# Nanobody variants against the monooxygenase nsrS

The target was the monooxygenase nsrS from Aspergillus novofumigatus. The modelled site consisted mainly of helices and loops, with a small contribution from a strand, and mixed hydrophobic, polar and charged side chains.

Target sequence: MPAPADIQAATLNKFLAAWREGSAPDTMALWSDDFKQRLLPLSLGESSFRSRDQAALFYPGLVENLRNWELHIKEIVHDSARGTAAVYATSQADTPFSGEKWTNEYAIFLSFSEDGTKVCRLEEMMDSAFYQSFVPKFQRYLMGLGGLKK

Starting nanobody (VHH) sequence: QVQLVETGGGLVQPGGSLRLSCTASGFNMLMMIMNWVRQAPGKGLEWLSRIVGTLSWKKYADSVKGRFTISRDNAKNTLYLQMNSLQPDDTAVYFCAREKANFFYNGLTETSWGQGTQVTVSS

Modelled complex:
């Protein structure tokens, strides 16, 4: 039986607040021990979920390198009877590489933990055209930090 | 290119302490999941501990929780395992291991290993 709707709603509001702030620590504090994440569309790669540890590897690294983060929530659907929510949003930020903006568009799907106080599942349908353009540039940037920042 | 070199093993009496080091080259340890694993004589691999990402999330196997501490020195690109209250059944070859997950896409984890360092706990 899903947790009470008000507990779920409180968790959802914390999640959205952390996401608006661009705070990796606050976002990750809402992940359950069994948290899993997957990027959509599935054509981006393997259909396997990332584990919590794998997600924790990526998320802070990305967020640390984006400046002037803005998130615009457009629609929220909360199905408390099923213990799920969906959010439509866009974001923009400055990237660390010259002249390039982060601009992304999302439909995210999340599930609450059994007690409703955490997020245990997150799937992110994103702007794949943007993401496929962005990833090689960011990978080169990160490699430069690892190999050239001395 | 990718290298993991463990040091700090040796002979120690029961109840003693050792600090193992794993120096990495060819990659940035902060961008990886780093693990300590051991293999006792005639036994399989036993996962001990991991440290994850820039926020340094740590996990421990029940067998070493409270006695072993994982840490990392980012400036030296070096992983550590502080081992306290060592007992004879901690005798093993200790390996550090790097897990490389696909950073931006769903994907499989690739694992790289060091050559290991011997720890012997003998009364």
């Amino acid at each position: 039986m899903p947790a009470p709707a008000d507990i779920q709603a409180a968790t959802l509001n914390k999640f959205l607040a952390a996401w608006r702030e661009g705070s990796a620590p606050d976002t990750m504090a809402l992940w359950s021990d069994d948290f899993k994440q997957r990027l959509l569309p599935l054509s981006l790669g393997e259909s396997s979920f990332r584990s919590r540890d794998q997600a924790a590897l990526f998320y802070p690294g990305l967020v640390e390198n984006l400046r002037n983060w803005e998130l615009h929530i457009k629609e929220i659907v909360h199905d408390s009877a099923r213990g799920t929510a969906a959010v439509y949003a866009t974001s923009q930020a400055d990237t660390p590489f010259s002249g390039e903006k982060w601009t992304n568009e999302y439909a995210i799907f999340l599930s609450f933990s059994e007690d409703g106080t955490k997020v245990c599942r997150l799937e992110e349908m994103m702007d794949s055209a943007f993401y496929q353009s962005f990833v090689p540039k960011f990978q080169r940037y990160l490699m430069g930090l690892g190999g050239l920042k001395k | 290119q990718v290298q993991l070199v463990e040091t700090g093993g040796g002979l120690v009496q029961p109840g003693g302490s050792l600090r193992l080091s794993c120096t990495a080259s060819g990659f940035n340890m902060l961008m990886m999941i780093m693990n300590w694993v051991r293999q006792a004589p005639g036994k399989g691999l036993e996962w001990l501990s991991r440290i994850v990402g820039t926020l340094s999330w740590k996990k421990y196997a029940d067998s070493v929780k409270g006695r072993f501490t994982i840490s990392r020195d980012n400036a030296k690109n070096t992983l550590y395992l502080q081992m306290n209250s060592l007992q004879p059944d901690d005798t093993a070859v200790y390996f550090c291991a790097r897990e490389k997950a696909n950073f931006f896409y769903n994907g499989l984890t690739e694992t790289s290993w060091g050559q290991g360092t011997q720890v012997t706990v003998s009364s």

All structures and binding outcomes described here were predicted by computation, and none was measured. Each candidate was made from the running best and compared with it. Numbering is sequential along each chain and follows no antibody scheme.

## 1. M to L at position 32

Changing M to L at position 32, in CDR1, was disfavored by the calculation. Leucine is branched and less flexible than methionine, but neither design was placed confidently on the target, so no contact explained the difference.

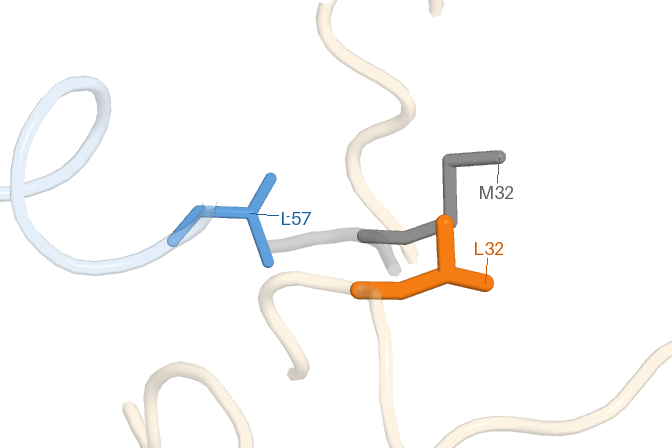
M to L at position 32 near target L57, with the old side chain gray, the new one orange and target residues blue. Dashes in these pictures mark polar contacts in a single prediction; the text counts only contacts that most of the models share.

## 2. G to V at position 53

G to V at position 53, in CDR2, was predicted to be harmless but no help. The binding mode remained uncertain, and the starting design was kept.

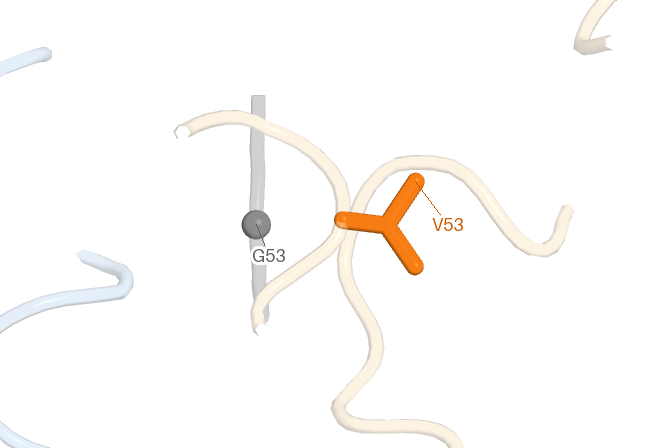
G to V at position 53, with the old binder overlaid on the new pose and no target residue close enough to draw.

## 3. V to R at position 52 and K to D at position 59

This candidate combined V to R at position 52 with K to D at position 59 and came out behind in the prediction. Both mutations altered charge in CDR2, but without a reliable structure or single mutants, neither could be assigned the blame.

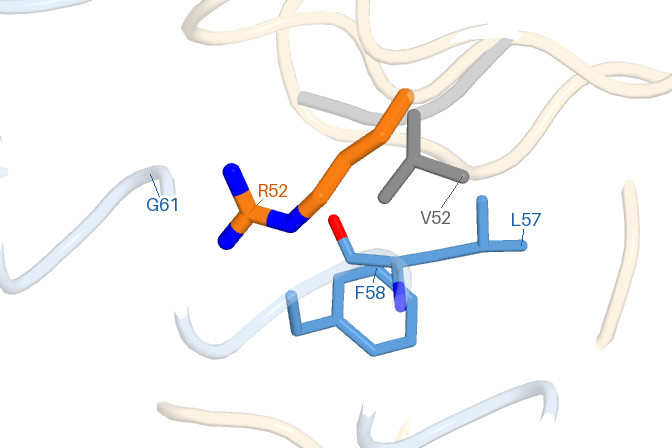
V to R at position 52 near target L57, F58 and G61, with the old binder overlaid on the new pose.

## 4. R to N at position 50 and F to Y at position 104

Together, R to N at position 50 and F to Y at position 104 were predicted to improve binding slightly. The complex could now be modelled with confidence: N50 in CDR2 hydrogen-bonded to target D53, and Y104 in CDR3 lay against target V135 and P136. A compact amide can suit a carboxylate, and a ring a nonpolar patch, but their contributions were not separated. Both mutations entered the running best.

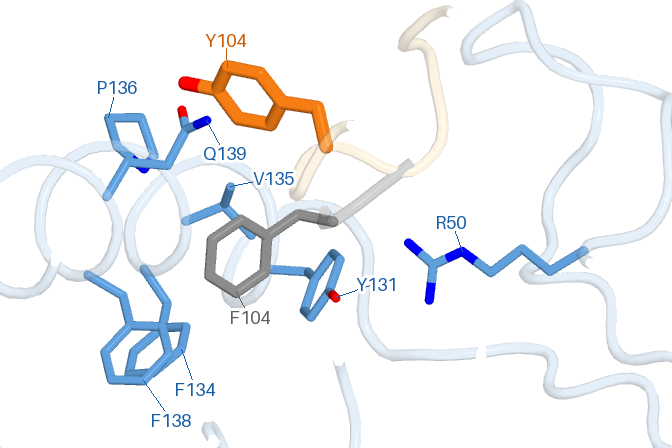
F to Y at position 104 among target R50, Y131, F134, V135, P136, F138 and Q139.

## 5. M to I at position 31

The calculation was indifferent to M to I at position 31, in CDR1. Methionine had only grazed target L57, whereas isoleucine rested on target L142 and M143. Other contacts formed too, but binder F103 and Y105 lost packing, perhaps cancelling the gains. Methionine stayed.

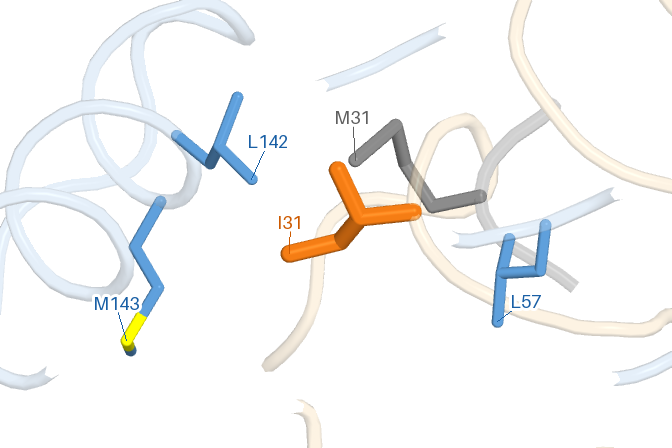
M to I at position 31 beside target L57, L142 and M143.

## 6. T to V at position 54 and Y to T at position 104

Pairing T to V at position 54 with Y to T at position 104 was predicted to impair binding. Valine lacks the hydroxyl with which T54, in CDR2, could bond to target E64, and threonine offers less surface than Y104 had presented to target V135 and P136. Either loss might explain why the pose became unreliable.

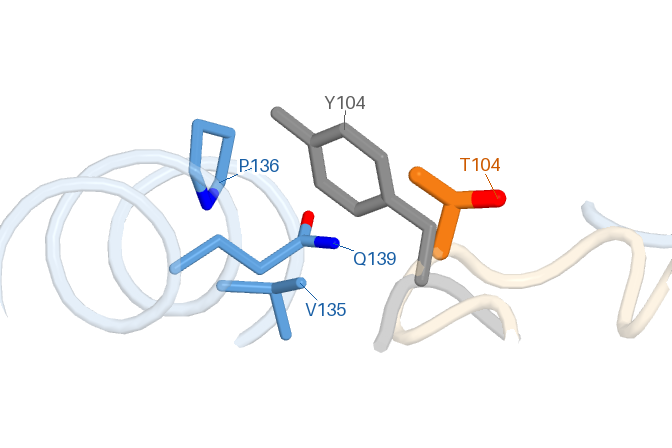
Y to T at position 104 beside target V135, P136 and Q139.

## 7. T to L at position 54

With T to L at position 54, the nanobody was expected to be a weaker binder. Threonine had hydrogen-bonded to target E64, while leucine gave no dependable complex. A purely nonpolar side chain probably suited the neighboring carboxylate poorly.

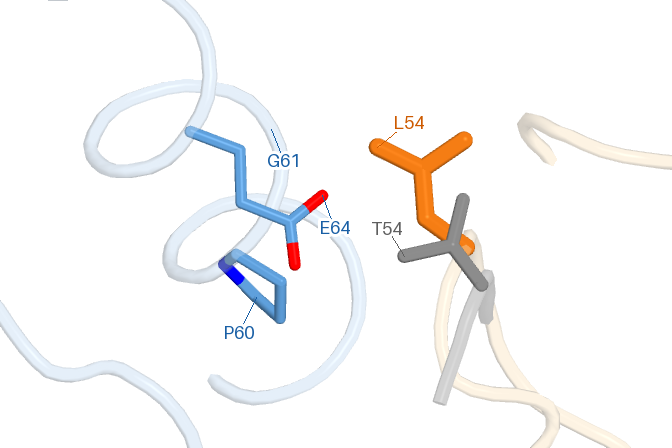
T to L at position 54 near target P60, G61 and E64.

## 8. N to I at position 106

N to I at position 106, in CDR3, was predicted to be harmful. Asparagine had merely brushed target G45 and E46, and these faint contacts did not explain why the placement became uncertain with isoleucine.

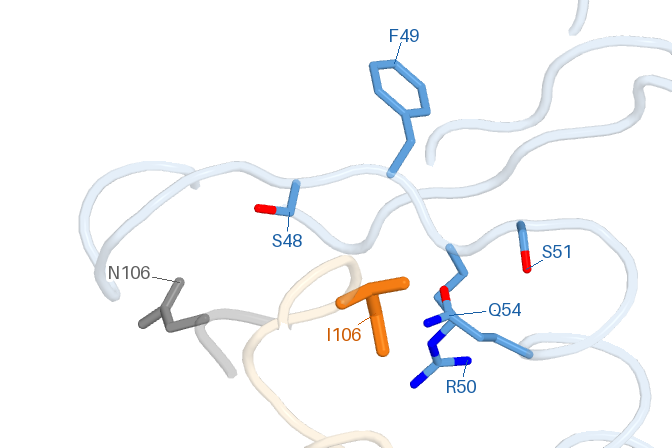
N to I at position 106 near target S48, F49, R50, S51 and Q54, with the old binder overlaid on the new pose.

## 9. N to K at position 50

The calculation disfavored N to K at position 50. Asparagine had hydrogen-bonded to target D53, and although lysine offered a complementary charge, it yielded no trustworthy pose. The designs with arginine here had also lacked one, suggesting that a long cationic side chain fitted poorly.

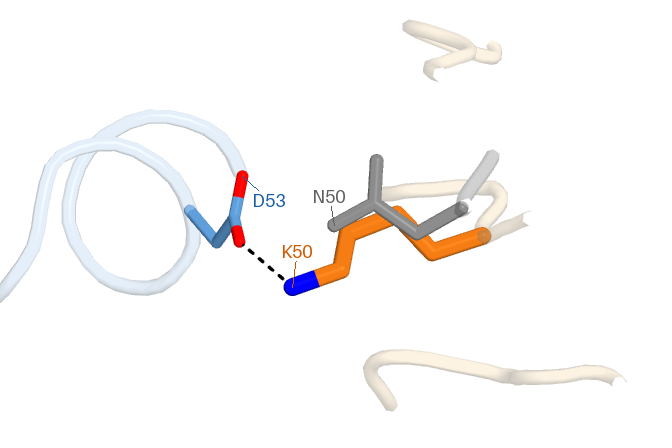
N to K at position 50 beside target D53.

## 10. G to W at position 53

G to W at position 53 came out behind in the prediction. Glycine had made only glancing contact with target L57, and the tryptophan variant could not be placed reliably. Its bulk may have crowded CDR2, as the smaller valine had been tolerated, albeit in a design whose pose was already uncertain.

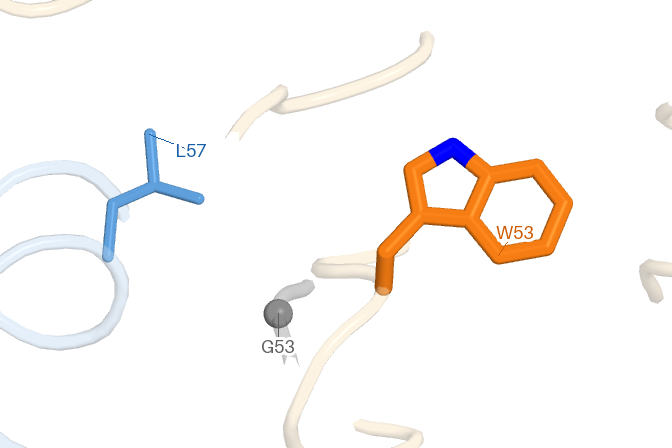
G to W at position 53 beside target L57.

## 11. M to Y at position 31

M to Y at position 31 was favored by the calculation and joined the running best. In place of methionine's marginal contact with target L57, tyrosine packed against target L145 and G146. Binder N28 gained a backbone hydrogen bond with target G146, and binder N106 engaged target R38 and L39, although binder Y105 and T109 lost contacts. The long aromatic side chain may have anchored CDR1 near the target's C-terminus more effectively than methionine or isoleucine.

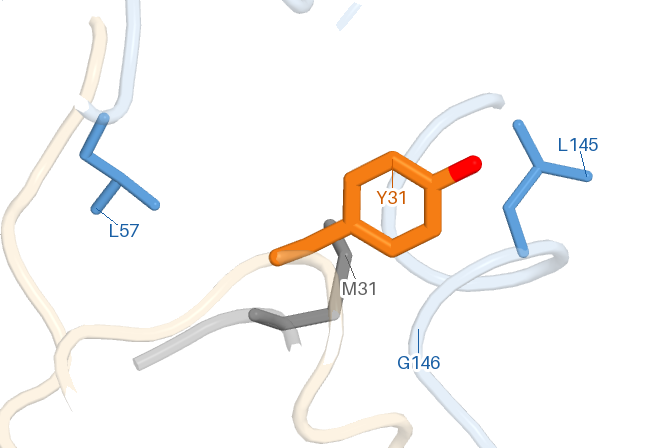
M to Y at position 31 with target L57, L145 and G146.

## 12. T to L at position 54, with Y31 present

Repeated on the new running best, T to L at position 54 was predicted to impair binding severely. Threonine had both packed against and hydrogen-bonded to target E64. Leucine again left the binding mode unresolved, consistent with a preference for polarity here.

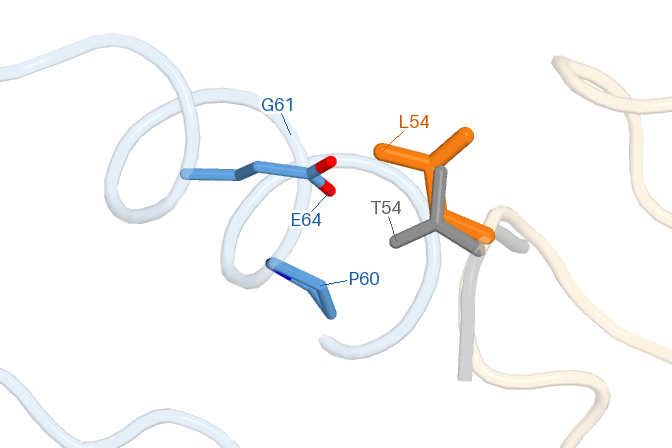
T to L at position 54 alongside target P60, G61 and E64.

## 13. T to I at position 54

T to I at position 54 fell far behind in the prediction. Isoleucine keeps threonine's beta branching but has no hydroxyl to offer target E64, and no credible pose emerged. Branching alone therefore seemed insufficient.

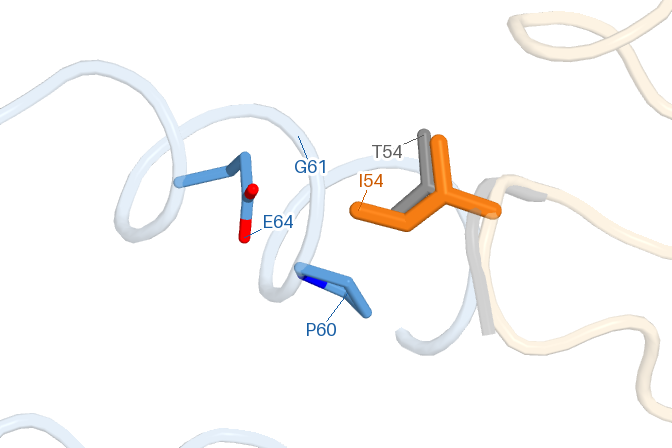
T to I at position 54 near target P60, G61 and E64.

## 14. G to Y at position 107

Predicted binding changed little with G to Y at position 107, in CDR3. Glycine had skimmed target S48, F49, R50 and Q54, while tyrosine just reached target G45. The pose shifted, bringing binder A24 and N77 to target K149 but separating binder Y31 from target L145 and G146. Gains and losses apparently balanced, and glycine was retained.

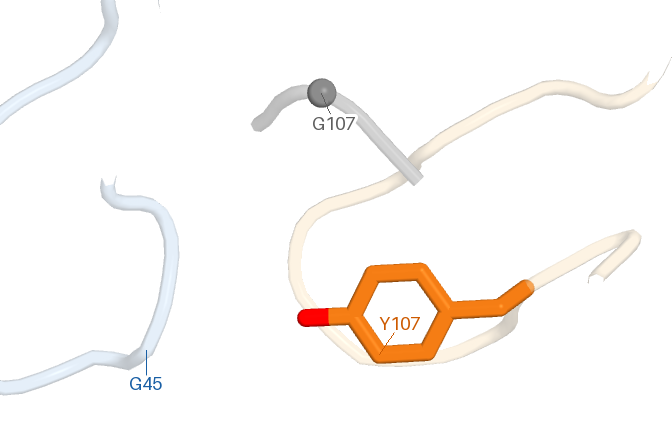
G to Y at position 107 near target G45, with the old binder overlaid on the new pose.

## 15. N to P at position 106

N to P at position 106 was predicted to improve binding greatly and was carried forward. Asparagine had contacted target R38, L39 and E46, hydrogen-bonding to the backbone of the latter two. Proline instead nestled against target loop residues E46, S48, F49 and R50, and its backbone hydrogen-bonded to target Q54.

Binder F103 and Y104 both gained packing against target L39, and F103 exchanged target F138 for Y131. Binder Y31 and Y105 lost contact with target G146 and L44, respectively. Proline restricts the backbone and may have held CDR3 in a shape that presented its aromatic rings well. The result with isoleucine argued against hydrophobicity alone.

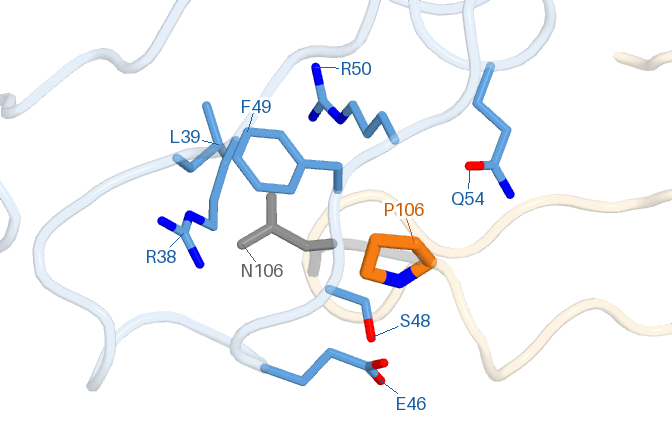
N to P at position 106 among target R38, L39, E46, S48, F49, R50 and Q54.

## 16. Y to F at position 105

The candidate with Y to F at position 105 was expected to be a weaker binder. Tyrosine had rested on target G45 and E46, whereas phenylalanine met target L142, M143 and G147 in a shifted pose. New contacts formed with target Q54, but binder W57, A101 and F103 parted from target A56, F58 and L39, respectively. The hydroxyl may have favored the more polar location, although no hydrogen bond was modelled for it.

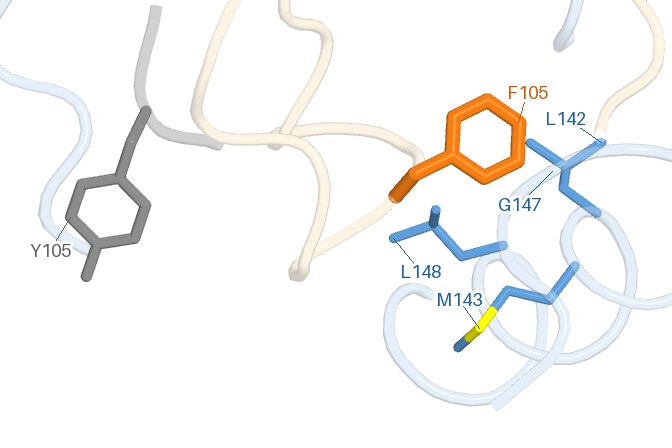
Y to F at position 105 near target L142, M143, G147 and L148, with the old binder overlaid on the new pose.

## 17. T to H at position 54

T to H at position 54 came out about level in the prediction and was not adopted. Threonine's contacts with target E64 gave way to histidine packing against target G61. As the pose moved, binder G26 and N28 gained hydrogen bonds to target K150 and G147, while binder A101 and F103 lost packing. The bond to target E64 thus appeared replaceable, at least with another polar side chain and compensating contacts.

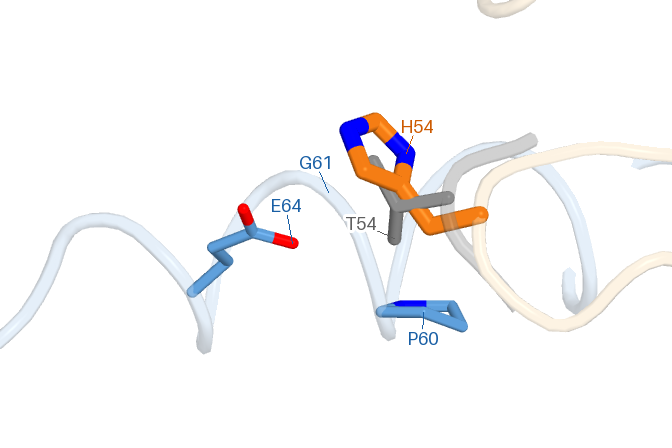
T to H at position 54 near target P60, G61 and E64.

## The best design and what the predictions favored

Candidate 15 ranked best overall and was expected to be a far stronger binder than the starting design, with moderate confidence in its modelled interface. It carried M to Y at position 31, R to N at position 50, F to Y at position 104 and N to P at position 106.

Final sequence: QVQLVETGGGLVQPGGSLRLSCTASGFNMLYMIMNWVRQAPGKGLEWLSNIVGTLSWKKYADSVKGRFTISRDNAKNTLYLQMNSLQPDDTAVYFCAREKANFYYPGLTETSWGQGTQVTVSS

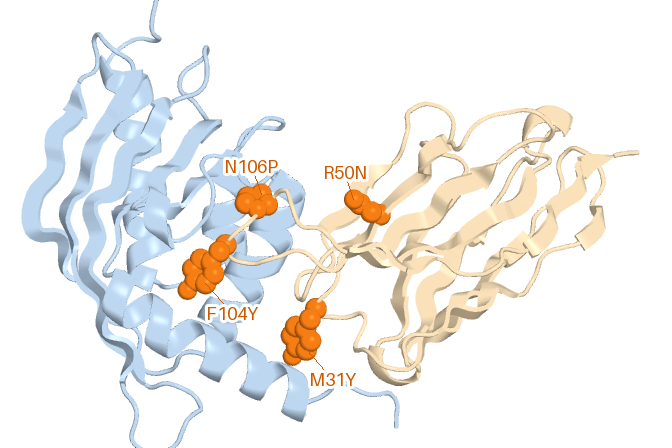
The final complex, with the target pale blue, the binder pale orange and side chains that differ from the start as orange spheres.

In CDR3, the predictions favored aromatic side chains followed by a rigid residue. Binder F103 and Y104 covered the hydrophobic surface around target L39, Y131 and V135, while Y105 and P106 met the target loop from G45 to R50. In CDR1, they favored tyrosine at position 31, which finally lay against target L142, with binder N28 bonded through its backbone to target G146.

Along the target stretch from R52 to E64, the favored design combined nonpolar packing from binder I33, V52, L55 and W57 with polar pairings. Binder N50 and K59 formed a hydrogen bond and a salt bridge, respectively, with target D53, and binder T54 bonded to target E64, though histidine was tolerated there. The predictions argued for avoiding aliphatic side chains at binder position 54, lysine at 50, tryptophan at 53, isoleucine at 106 and loss of the hydroxyl at 105.